# Minibinder mutations against a Flavobacteriaceae polyphosphate kinase

This site on a Flavobacteriaceae polyphosphate kinase poses two chemical problems: covering a largely hydrophobic patch of helices, and satisfying the backbone hydrogen-bonding groups of the strand beside it. The starting 75-residue minibinder meets the patch with its second helix and the strand with its own second strand.

Target: MALITKKEYNRDLSWLRFNHRVLQEAADDRNPLVERLKFLAIFSSNLDEFFKVRVSEIRKIKELDKPLRKKLITKPNRLLAKIKTQVDLQQKEFGKIFYTILLPALEKEDIFFKNIHELNDEGLAFAKAYYKKSQTPF

Starting binder: DDDKERLAIEIKGKNGEEFVLYVNVSKEDKKKLKKKAKIKKEFSNSTIIEILAKLSNSDKLKFLIDLMSSSSSSD

Predicted starting complex, target first:
């Protein structure tokens, strides 16, 4: 029971640490812009898959009768909470990298990407602080 | 540049988000793309970022033609 639970925590947390390193490659200014964008896309795709497969599996285990559930994952709510904490941190870092570093770099290549549904774009306004007005689209 | 024009391309995200992508292209290239300026297909965040990566490092015209052809009016 405890050995199985410890292996489950180690596997899921180790996977999140791996995906965090993929995210860190997107933040590394030694990488060319195209590679940084590719790393960010890989990070996003990997995280989607993790939720579709692993988080979904843990949630289904929570639905089982208590004796069977405990054989599979002793503390599934604690595991989900640790996953959520790491994912929240990584998603915040993802947003910072994408909006404050990579989008401005794309604008230097005359590629502009805008969210048209936001009336108040504080995140976009923050990113614009890094650009001259002549590089703003329109 | 006198020979470059801005092309605006609407892209839909999977969570109901809508984006506009602006790319400067030649006047000749814009003529080839102008009748296909809508993308009706929804894309995941990872796919949208891959599109941006390809635009930064690829033949923009060829990639945009392929992208618009695969997603236009087939719905």
């Amino acid at each position: 029971m405890a050995l199985i639970t410890k292996k489950e925590y180690n596997r899921d947390l180790s996977w999140l640490r791996f995906n965090h390193r993929v995210l860190q490659e997107a933040a590394d200014d030694r990488n060319p812009l195209v590679e940084r964008l590719k790393f960010l896309a890989i990070f996003s795709s990997n995280l989607d898959e993790f939720f579709k497969v692993r988080v979904s599996e843990i949630r289904k285990i929570k639905e089982l009768d208590k004796p069977l559930r405990k054989k599979l994952i002793t503390k599934p709510n604690r595991l989900l909470a640790k996953i959520k904490t790491q994912v929240d941190l990584q998603q915040k870092e993802f947003g910072k990298i994408f909006y404050t570093i990579l989008l401005p770099a794309l604008e230097k290549e005359d590629i502009f990407f805008k969210n048209i549904h936001e009336l108040n774009d504080e995140g976009l306004a923050f990113a614009k602080a890094y650009y001259k007005k002549s590089q703003t689209p329109f | 540049d006198d020979d470059k024009e801005r092309l605006a391309i609407e892209i839909k995200g999977k969570n109901g988000e809508e984006f506009v992508l602006y790319v400067n292209v030649s006047k000749e290239d814009k003529k080839k793309l102008k009748k296909k300026a809508k993308i009706k297909k929804e894309f995941s965040n990872s796919t949208i970022i891959e599109i941006l990566a390809k635009l930064s490092n690829s033949d923009k015209l060829k990639f945009l033609i392929d992208l618009m052809s695969s997603s236009s009016s087939s719905d």

All structures and outcomes here are computed from models of the interface, not measured. Each trial mutates the reference, the best design so far, and is compared with it. Mutated residues are the binder's, and the residues they contact are the target's.

## Trial 1: Ile48 to Leu, Ala53 to Glu

Both sit in the binder's helix, Ile48 against target Phe113 and Ala53 against Leu37. The variant ranks far lower and has no reliable pose. Burying a carboxylate beside leucine is plausibly costly, though Leu48 may share the blame.

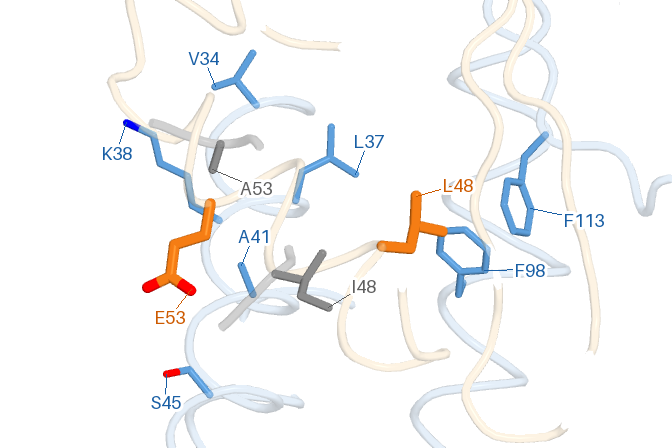
Ile48 to Leu and Ala53 to Glu near target Phe113 and Leu37, with old side chains gray, new ones orange and target residues blue. Only one of the repeated predictions is pictured each time, with dashes for its possible hydrogen bonds; the text follows the consensus of the predictions, so the two can differ.

## Trial 2: Glu18 to Leu, Phe19 to Tyr, Ile48 to Tyr, Asn57 to Tyr

In the strand, Glu18 pairs backbones with target Ile116, and Phe19 covers Phe113, Lys114 and Asn115. Ile48 touches Phe113, and loop residue Asn57 touches Val34. The predicted effect is strongly negative. No dependable pose emerges, so crowding by Tyr48 is only one possible cause.

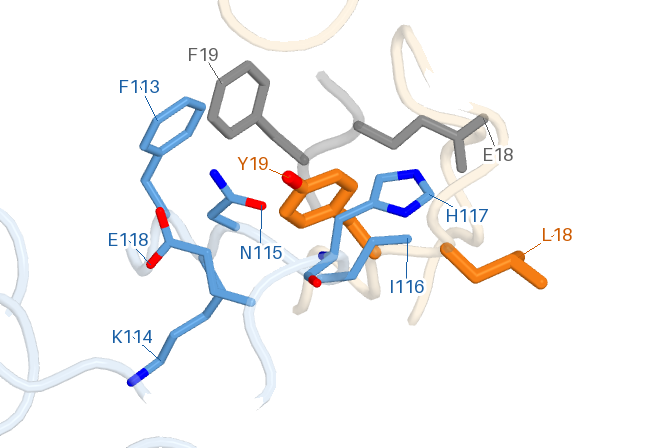
Phe19 to Tyr and Glu18 to Leu, overlaid on the earlier pose by target Phe113 to Glu118.

## Trial 3: Ser46 to Leu, Ser56 to Tyr

Along the helix, Ser46 rests on target Ala41, Ser44 and Ser45, while Ser56 grazes Leu33, Val34, Leu37, Leu106 and Ile111. The modelled interface deteriorates sharply. Tyr56 packs against its neighbours and reaches Glu109, but Leu46 makes no stable contact, and binder Ile49 leaves Leu37. The added bulk may unseat the helix.

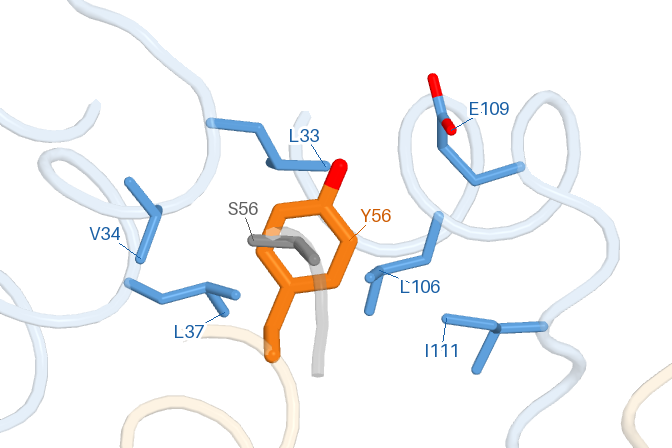
Ser56 to Tyr among target Leu33, Val34, Leu37 and Leu106.

## Trial 4: Phe19 to Tyr, Ser56 to Ala

Phe19 lies over target Phe113 to Asn115, and Ser56 skims the hydrophobic patch. This pair ranks higher and becomes the reference. Tyr19 keeps the same partners, Ala56 brushes Val34, Leu106 and Ile111, and binder Ser46 now hydrogen-bonds to the Ala41 backbone. Alanine favors helices and spares a hydroxyl from nonpolar surroundings, which may help, but either mutation could be responsible.

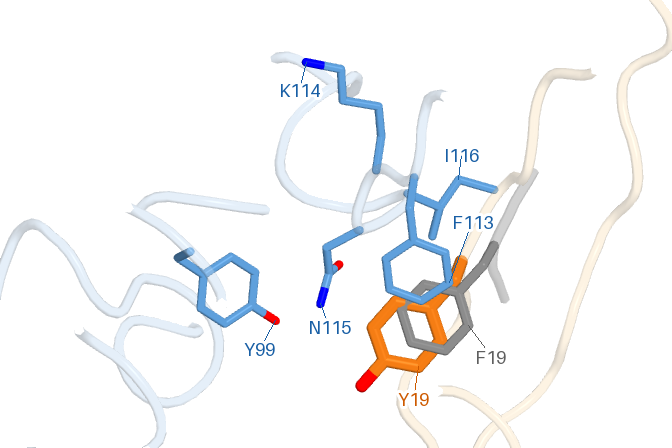
Phe19 to Tyr beside target Tyr99 and Phe113 to Ile116.

## Trial 5: Val20 to Ile, Asn24 to Pro, Ser46 to Ala, Thr47 to Glu

Val20 pairs with the backbone of target Lys114 and touches Ile116 and Leu119. Asn24 hydrogen-bonds to Asp110, Ser46 does so to Ala41 and Ser44, and Thr47 has no lasting partner.

The modelled interface improves, and all four mutations enter the reference. Ile20 keeps the pairing and packs against Lys114, Pro24 rests on Asp110 and Ile111, Ala46 lies against Ser44 and Ser45, and Glu47 stays free. The lost hydrogen bonds seem dispensable, perhaps offset by a stiffer strand end and steadier helix.

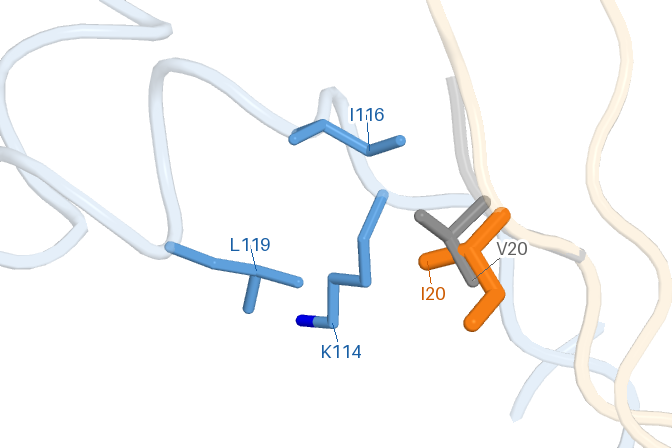
Val20 to Ile near target Lys114, Ile116 and Leu119.

## Trial 6: Glu28 to Lys, Asn57 to Glu

Glu28, in the first helix, is off the interface, and Asn57 now only grazes target Val34. The ranking is essentially unchanged, so the reference stands. Lys28 finds no partner, while Glu57 packs against Val34 and forms a salt bridge with Lys38. Water may compete too well for that ion pair to matter.

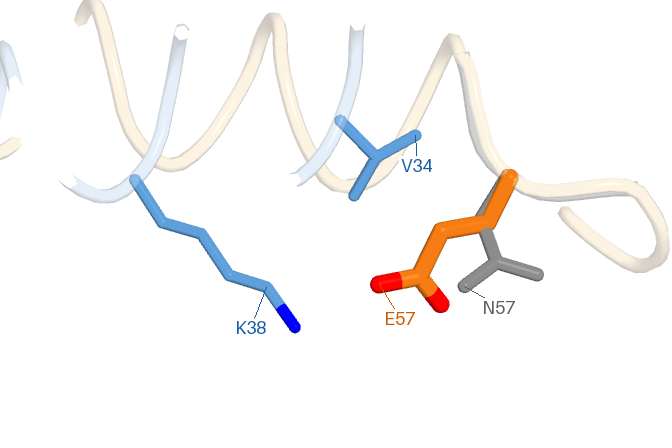
Asn57 to Glu beside target Val34 and Lys38.

## Trial 7: Tyr19 to Met, Pro24 to Ser, Ala46 to Arg, Ala53 to Gly

Tyr19 covers target Phe113 to Asn115, Pro24 meets Asp110 and Ile111, Ala46 meets Ser44 and Ser45, and Ala53 meets Leu37. The design ranks much lower. Met19 keeps its partners and Arg46 gains a salt bridge with Asp48, but the pose moves, Ser24 loses Ile111 and Gly53 hardly reaches Leu37. Lost packing probably outweighs the ion pair.

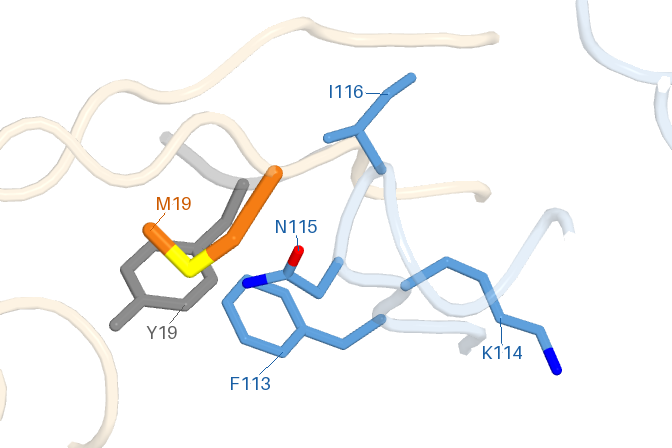
Tyr19 to Met against target Phe113 to Ile116.

## Trial 8: Arg6 to Tyr, Tyr19 to Lys, Ala46 to His, Ala56 to Met

Arg6, in the first strand, touches target Phe112. Tyr19 lies along the target strand, Ala46 faces the two serines, and Ala56 skims the patch. The predicted effect is heavily negative. Tyr6, Lys19 and His46 hydrogen-bond to Asp110, Tyr99 and Asp48 respectively, and Met56 packs into the patch. However, binder Leu52 loses Phe113 and binder Glu50 loses Ala41, suggesting that larger side chains prop the helix away.

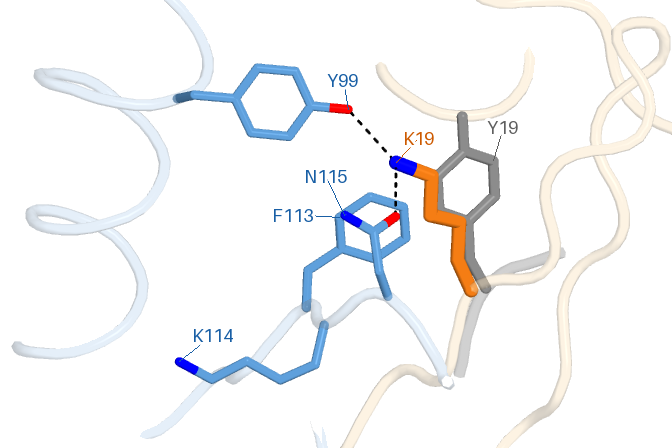
Tyr19 to Lys near target Tyr99 and Phe113, with the old binder overlaid on the new pose.

## Trial 9: Glu17 to Asp, Glu18 to Lys, Ile48 to Thr, Ala56 to Asp

Glu17 hydrogen-bonds to target Asn115, Glu18 pairs with Ile116, Ile48 touches Phe113, and Ala56 borders the patch. The modelled interface deteriorates greatly. In a shifted pose, Lys18 keeps the pairing, the shorter Asp17 loses its hydrogen bond, and Thr48 and Asp56 disengage. Polar groups likely suit this hydrophobic surface poorly.

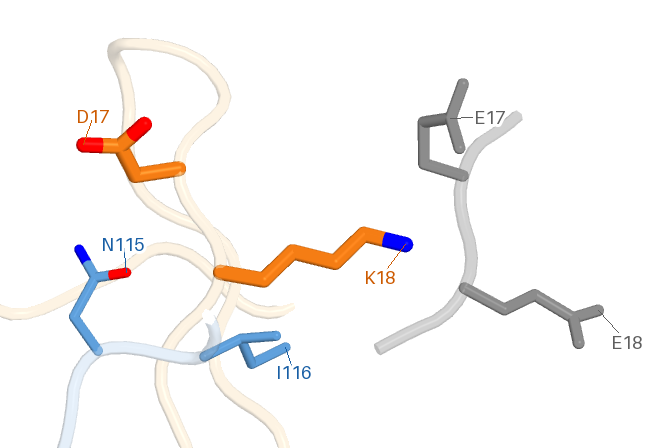
Glu17 to Asp and Glu18 to Lys by target Asn115 and Ile116, with the old binder overlaid on the new pose.

## Trial 10: Glu18 to Phe, Leu21 to Tyr, Ala46 to Asp, Ala53 to Phe

Glu18 and Leu21 meet target Ile116 and Phe113, while Ala46 and Ala53 meet the serines and Leu37. The result ranks far below the reference, with its placement uncertain. The rings may not fit, and Asp46 could repel target Asp48.

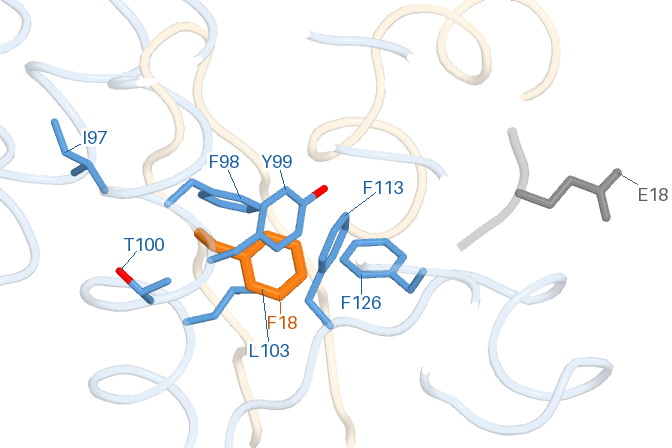
Glu18 to Phe, overlaid on the earlier pose, with target Phe98, Tyr99 and Phe113.

## Trial 11: Ala37 to Thr, Asn57 to Glu

Binder Ala37, in the third strand, has no stable contact, and Asn57 brushes target Val34. The predicted effect is neutral, and neither mutation is kept. Thr37 stays off the interface and Glu57 again bridges to Lys38, further evidence that this ion pair adds little.

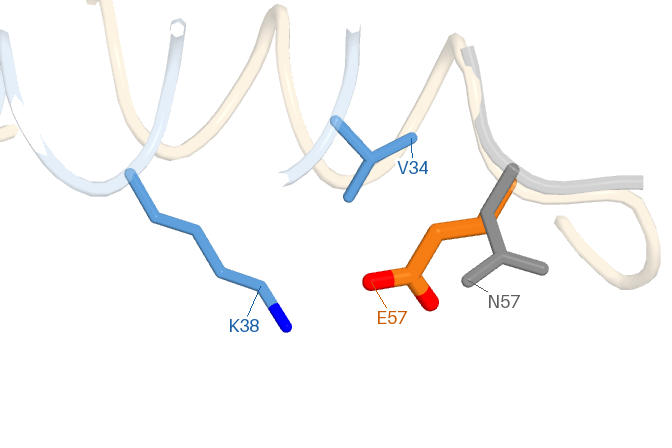
Asn57 to Glu with target Val34 and Lys38.

## Trial 12: Asn15 to Gln, Glu18 to His, Tyr19 to Leu, Tyr22 to Asp

Loop residue Asn15 is free, Glu18 and Tyr19 line the target strand, and Tyr22 pairs backbones with Phe112 and packs against it. The ranking drops steeply, and no trustworthy pose remains. Removing two aromatics may undermine the pairing, especially as aspartate forms strands poorly.

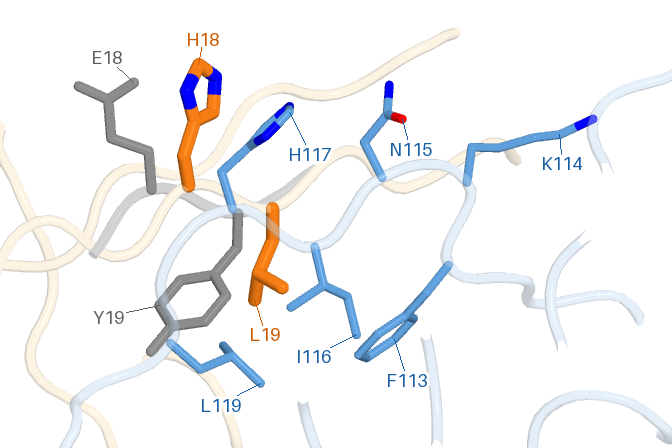
Tyr19 to Leu and Glu18 to His near target Phe113 to His117.

## Trial 13: Ser44 to Thr, Leu55 to Lys

Binder Ser44, in a loop, lightly touches target Asp48, as helical Leu55 does Ile111. The modelled interface deteriorates severely. Both replacements keep those faint contacts, which leaves the loss unexplained. Leu55 might support the binder's own fold.

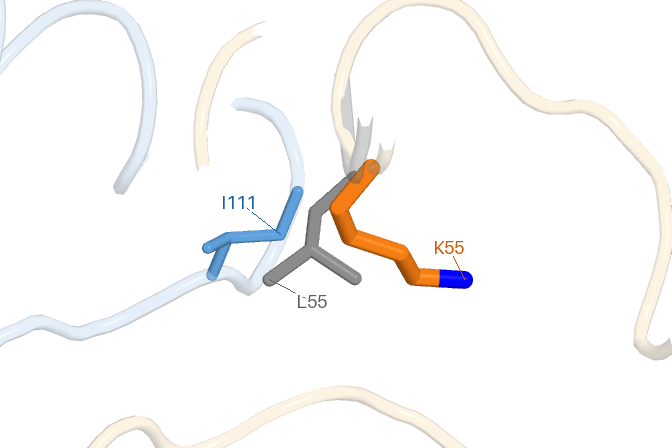
Leu55 to Lys beside target Ile111.

## Trial 14: Glu18 to Gln, Tyr19 to Val, Leu52 to Ile, Leu55 to Thr

Glu18 and Tyr19 lie along the target strand, Leu52 nestles among Phe98, Leu106 and Phe113, and Leu55 grazes Ile111. This combination ranks far lower. Gln18 hydrogen-bonds to Asn115 instead of Ile116, Val19 moves onto Ile116, Ile52 trades Phe98 for Leu37, and Thr55 still grazes Ile111. The strand appears to slip, and beta-branched residues may strain the helix.

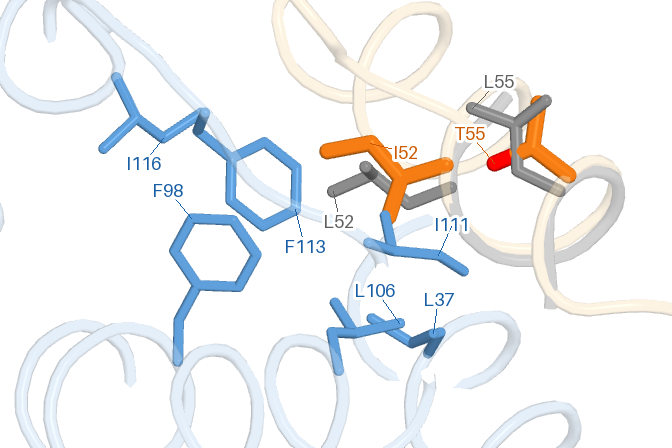
Leu52 to Ile and Leu55 to Thr near target Phe98, Leu106 and Ile111.

## Trial 15: Glu18 to Asp, Tyr22 to Ser, Leu52 to Phe, Ala53 to Gly

Glu18 and Tyr22 pair with target Ile116 and Phe112, Leu52 sits in the hydrophobic patch, and Ala53 touches Leu37. The predicted effect is markedly negative. Both pairings survive and Phe52 adds Leu37, but the binder shifts, Ser22 no longer covers Phe112, and Gly53 scarcely touches Leu37. Backbone bonds seem insufficient without the surrounding packing.

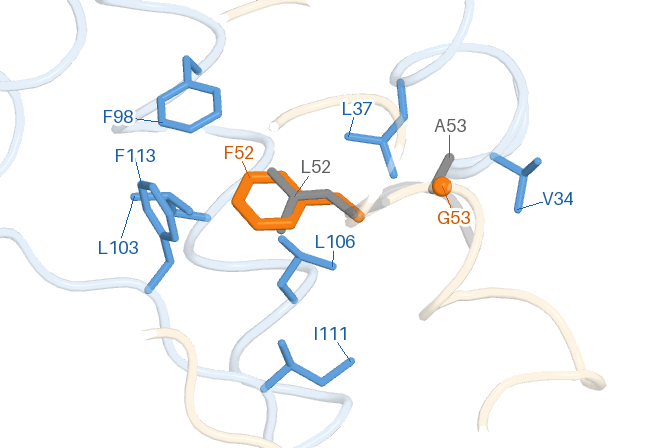
Leu52 to Phe and Ala53 to Gly near target Leu37, Phe98 and Phe113.

## Trial 16: Leu21 to Tyr, Tyr22 to Val, Ile48 to Tyr, Ala53 to Trp

Leu21 and Ile48 both contact target Phe113, Tyr22 contacts Phe112, and Ala53 contacts Leu37. The variant ranks much lower and cannot be placed reliably. Three new aromatics probably overfill the interface.

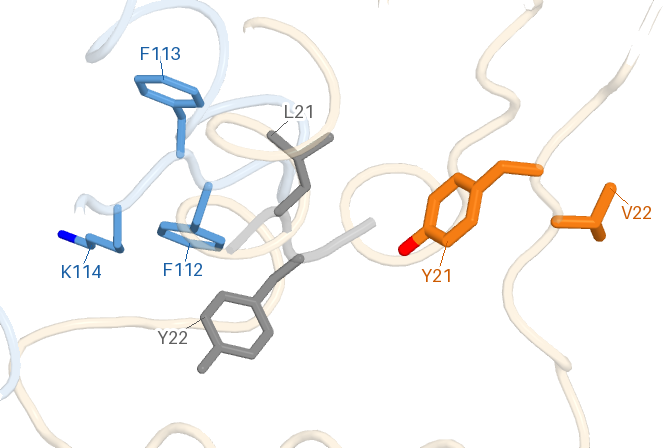
Leu21 to Tyr and Tyr22 to Val, overlaid on the earlier pose by target Phe112 to Lys114.

## Trial 17: Asn15 to Tyr, Leu21 to Ile

Asn15 has no regular partner, and Leu21 rests on target Phe113. The modelled interface holds about level, and the reference is retained. Tyr15 stays free and Ile21 keeps Phe113, although binder Tyr19 loses Lys114. A similarly sized aliphatic residue seems tolerated at position 21.

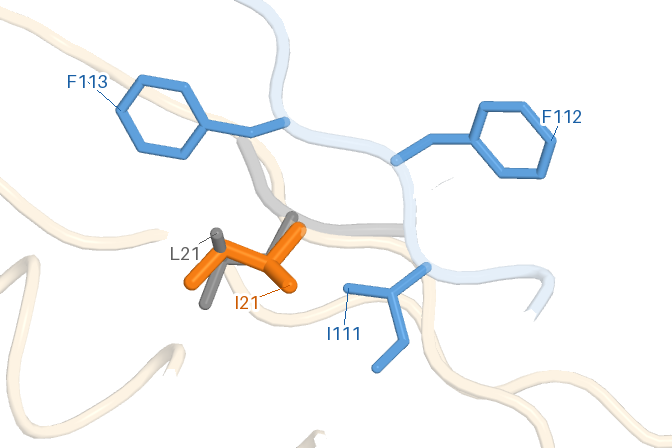
Leu21 to Ile beside target Ile111 to Phe113.

## The resulting design

The best design is that of trial 5, carrying Tyr19, Ile20, Pro24, Ala46, Glu47 and Ala56. It ranks far higher than the start, with a confidently predicted interface.

Final binder: DDDKERLAIEIKGKNGEEYILYVPVSKEDKKKLKKKAKIKKEFSNAEIIEILAKLANSDKLKFLIDLMSSSSSSD

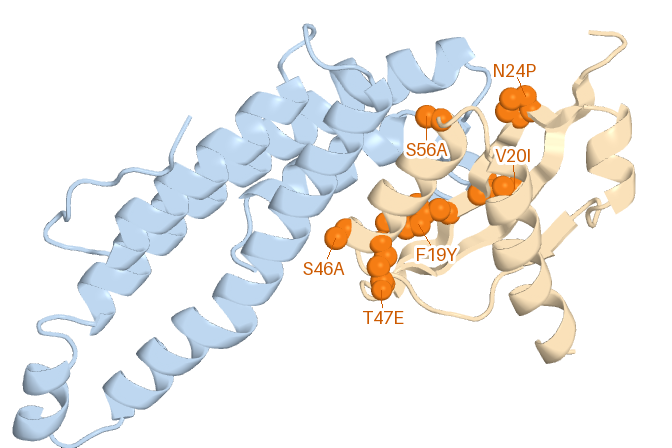
The final complex, target pale blue and binder pale orange, with side chains that differ from the start as orange spheres.

## What this target wants

The predictions favor a binder strand whose positions 18, 20 and 22 pair with the backbone of target Ile116, Lys114 and Phe112. Aromatics at 19 and 22, leucine or isoleucine at 21 and proline at 24 supply the accompanying packing.

In the binder's helix, they favor medium aliphatic residues: Ile48 and Leu52 on target Phe113, and Ile49 among Leu37, Leu40, Ala41 and Phe94. Alanine suits positions 46, 53 and 56.

Changes to avoid are bulk or charge at those alanines, glycine at 53, loss of the strand's aromatics and polar replacements for Ile48 or Leu55, although all were tried only alongside other mutations. Extra peripheral salt bridges bring no predicted gain, and the models favor preserving a close fit over adding contacts.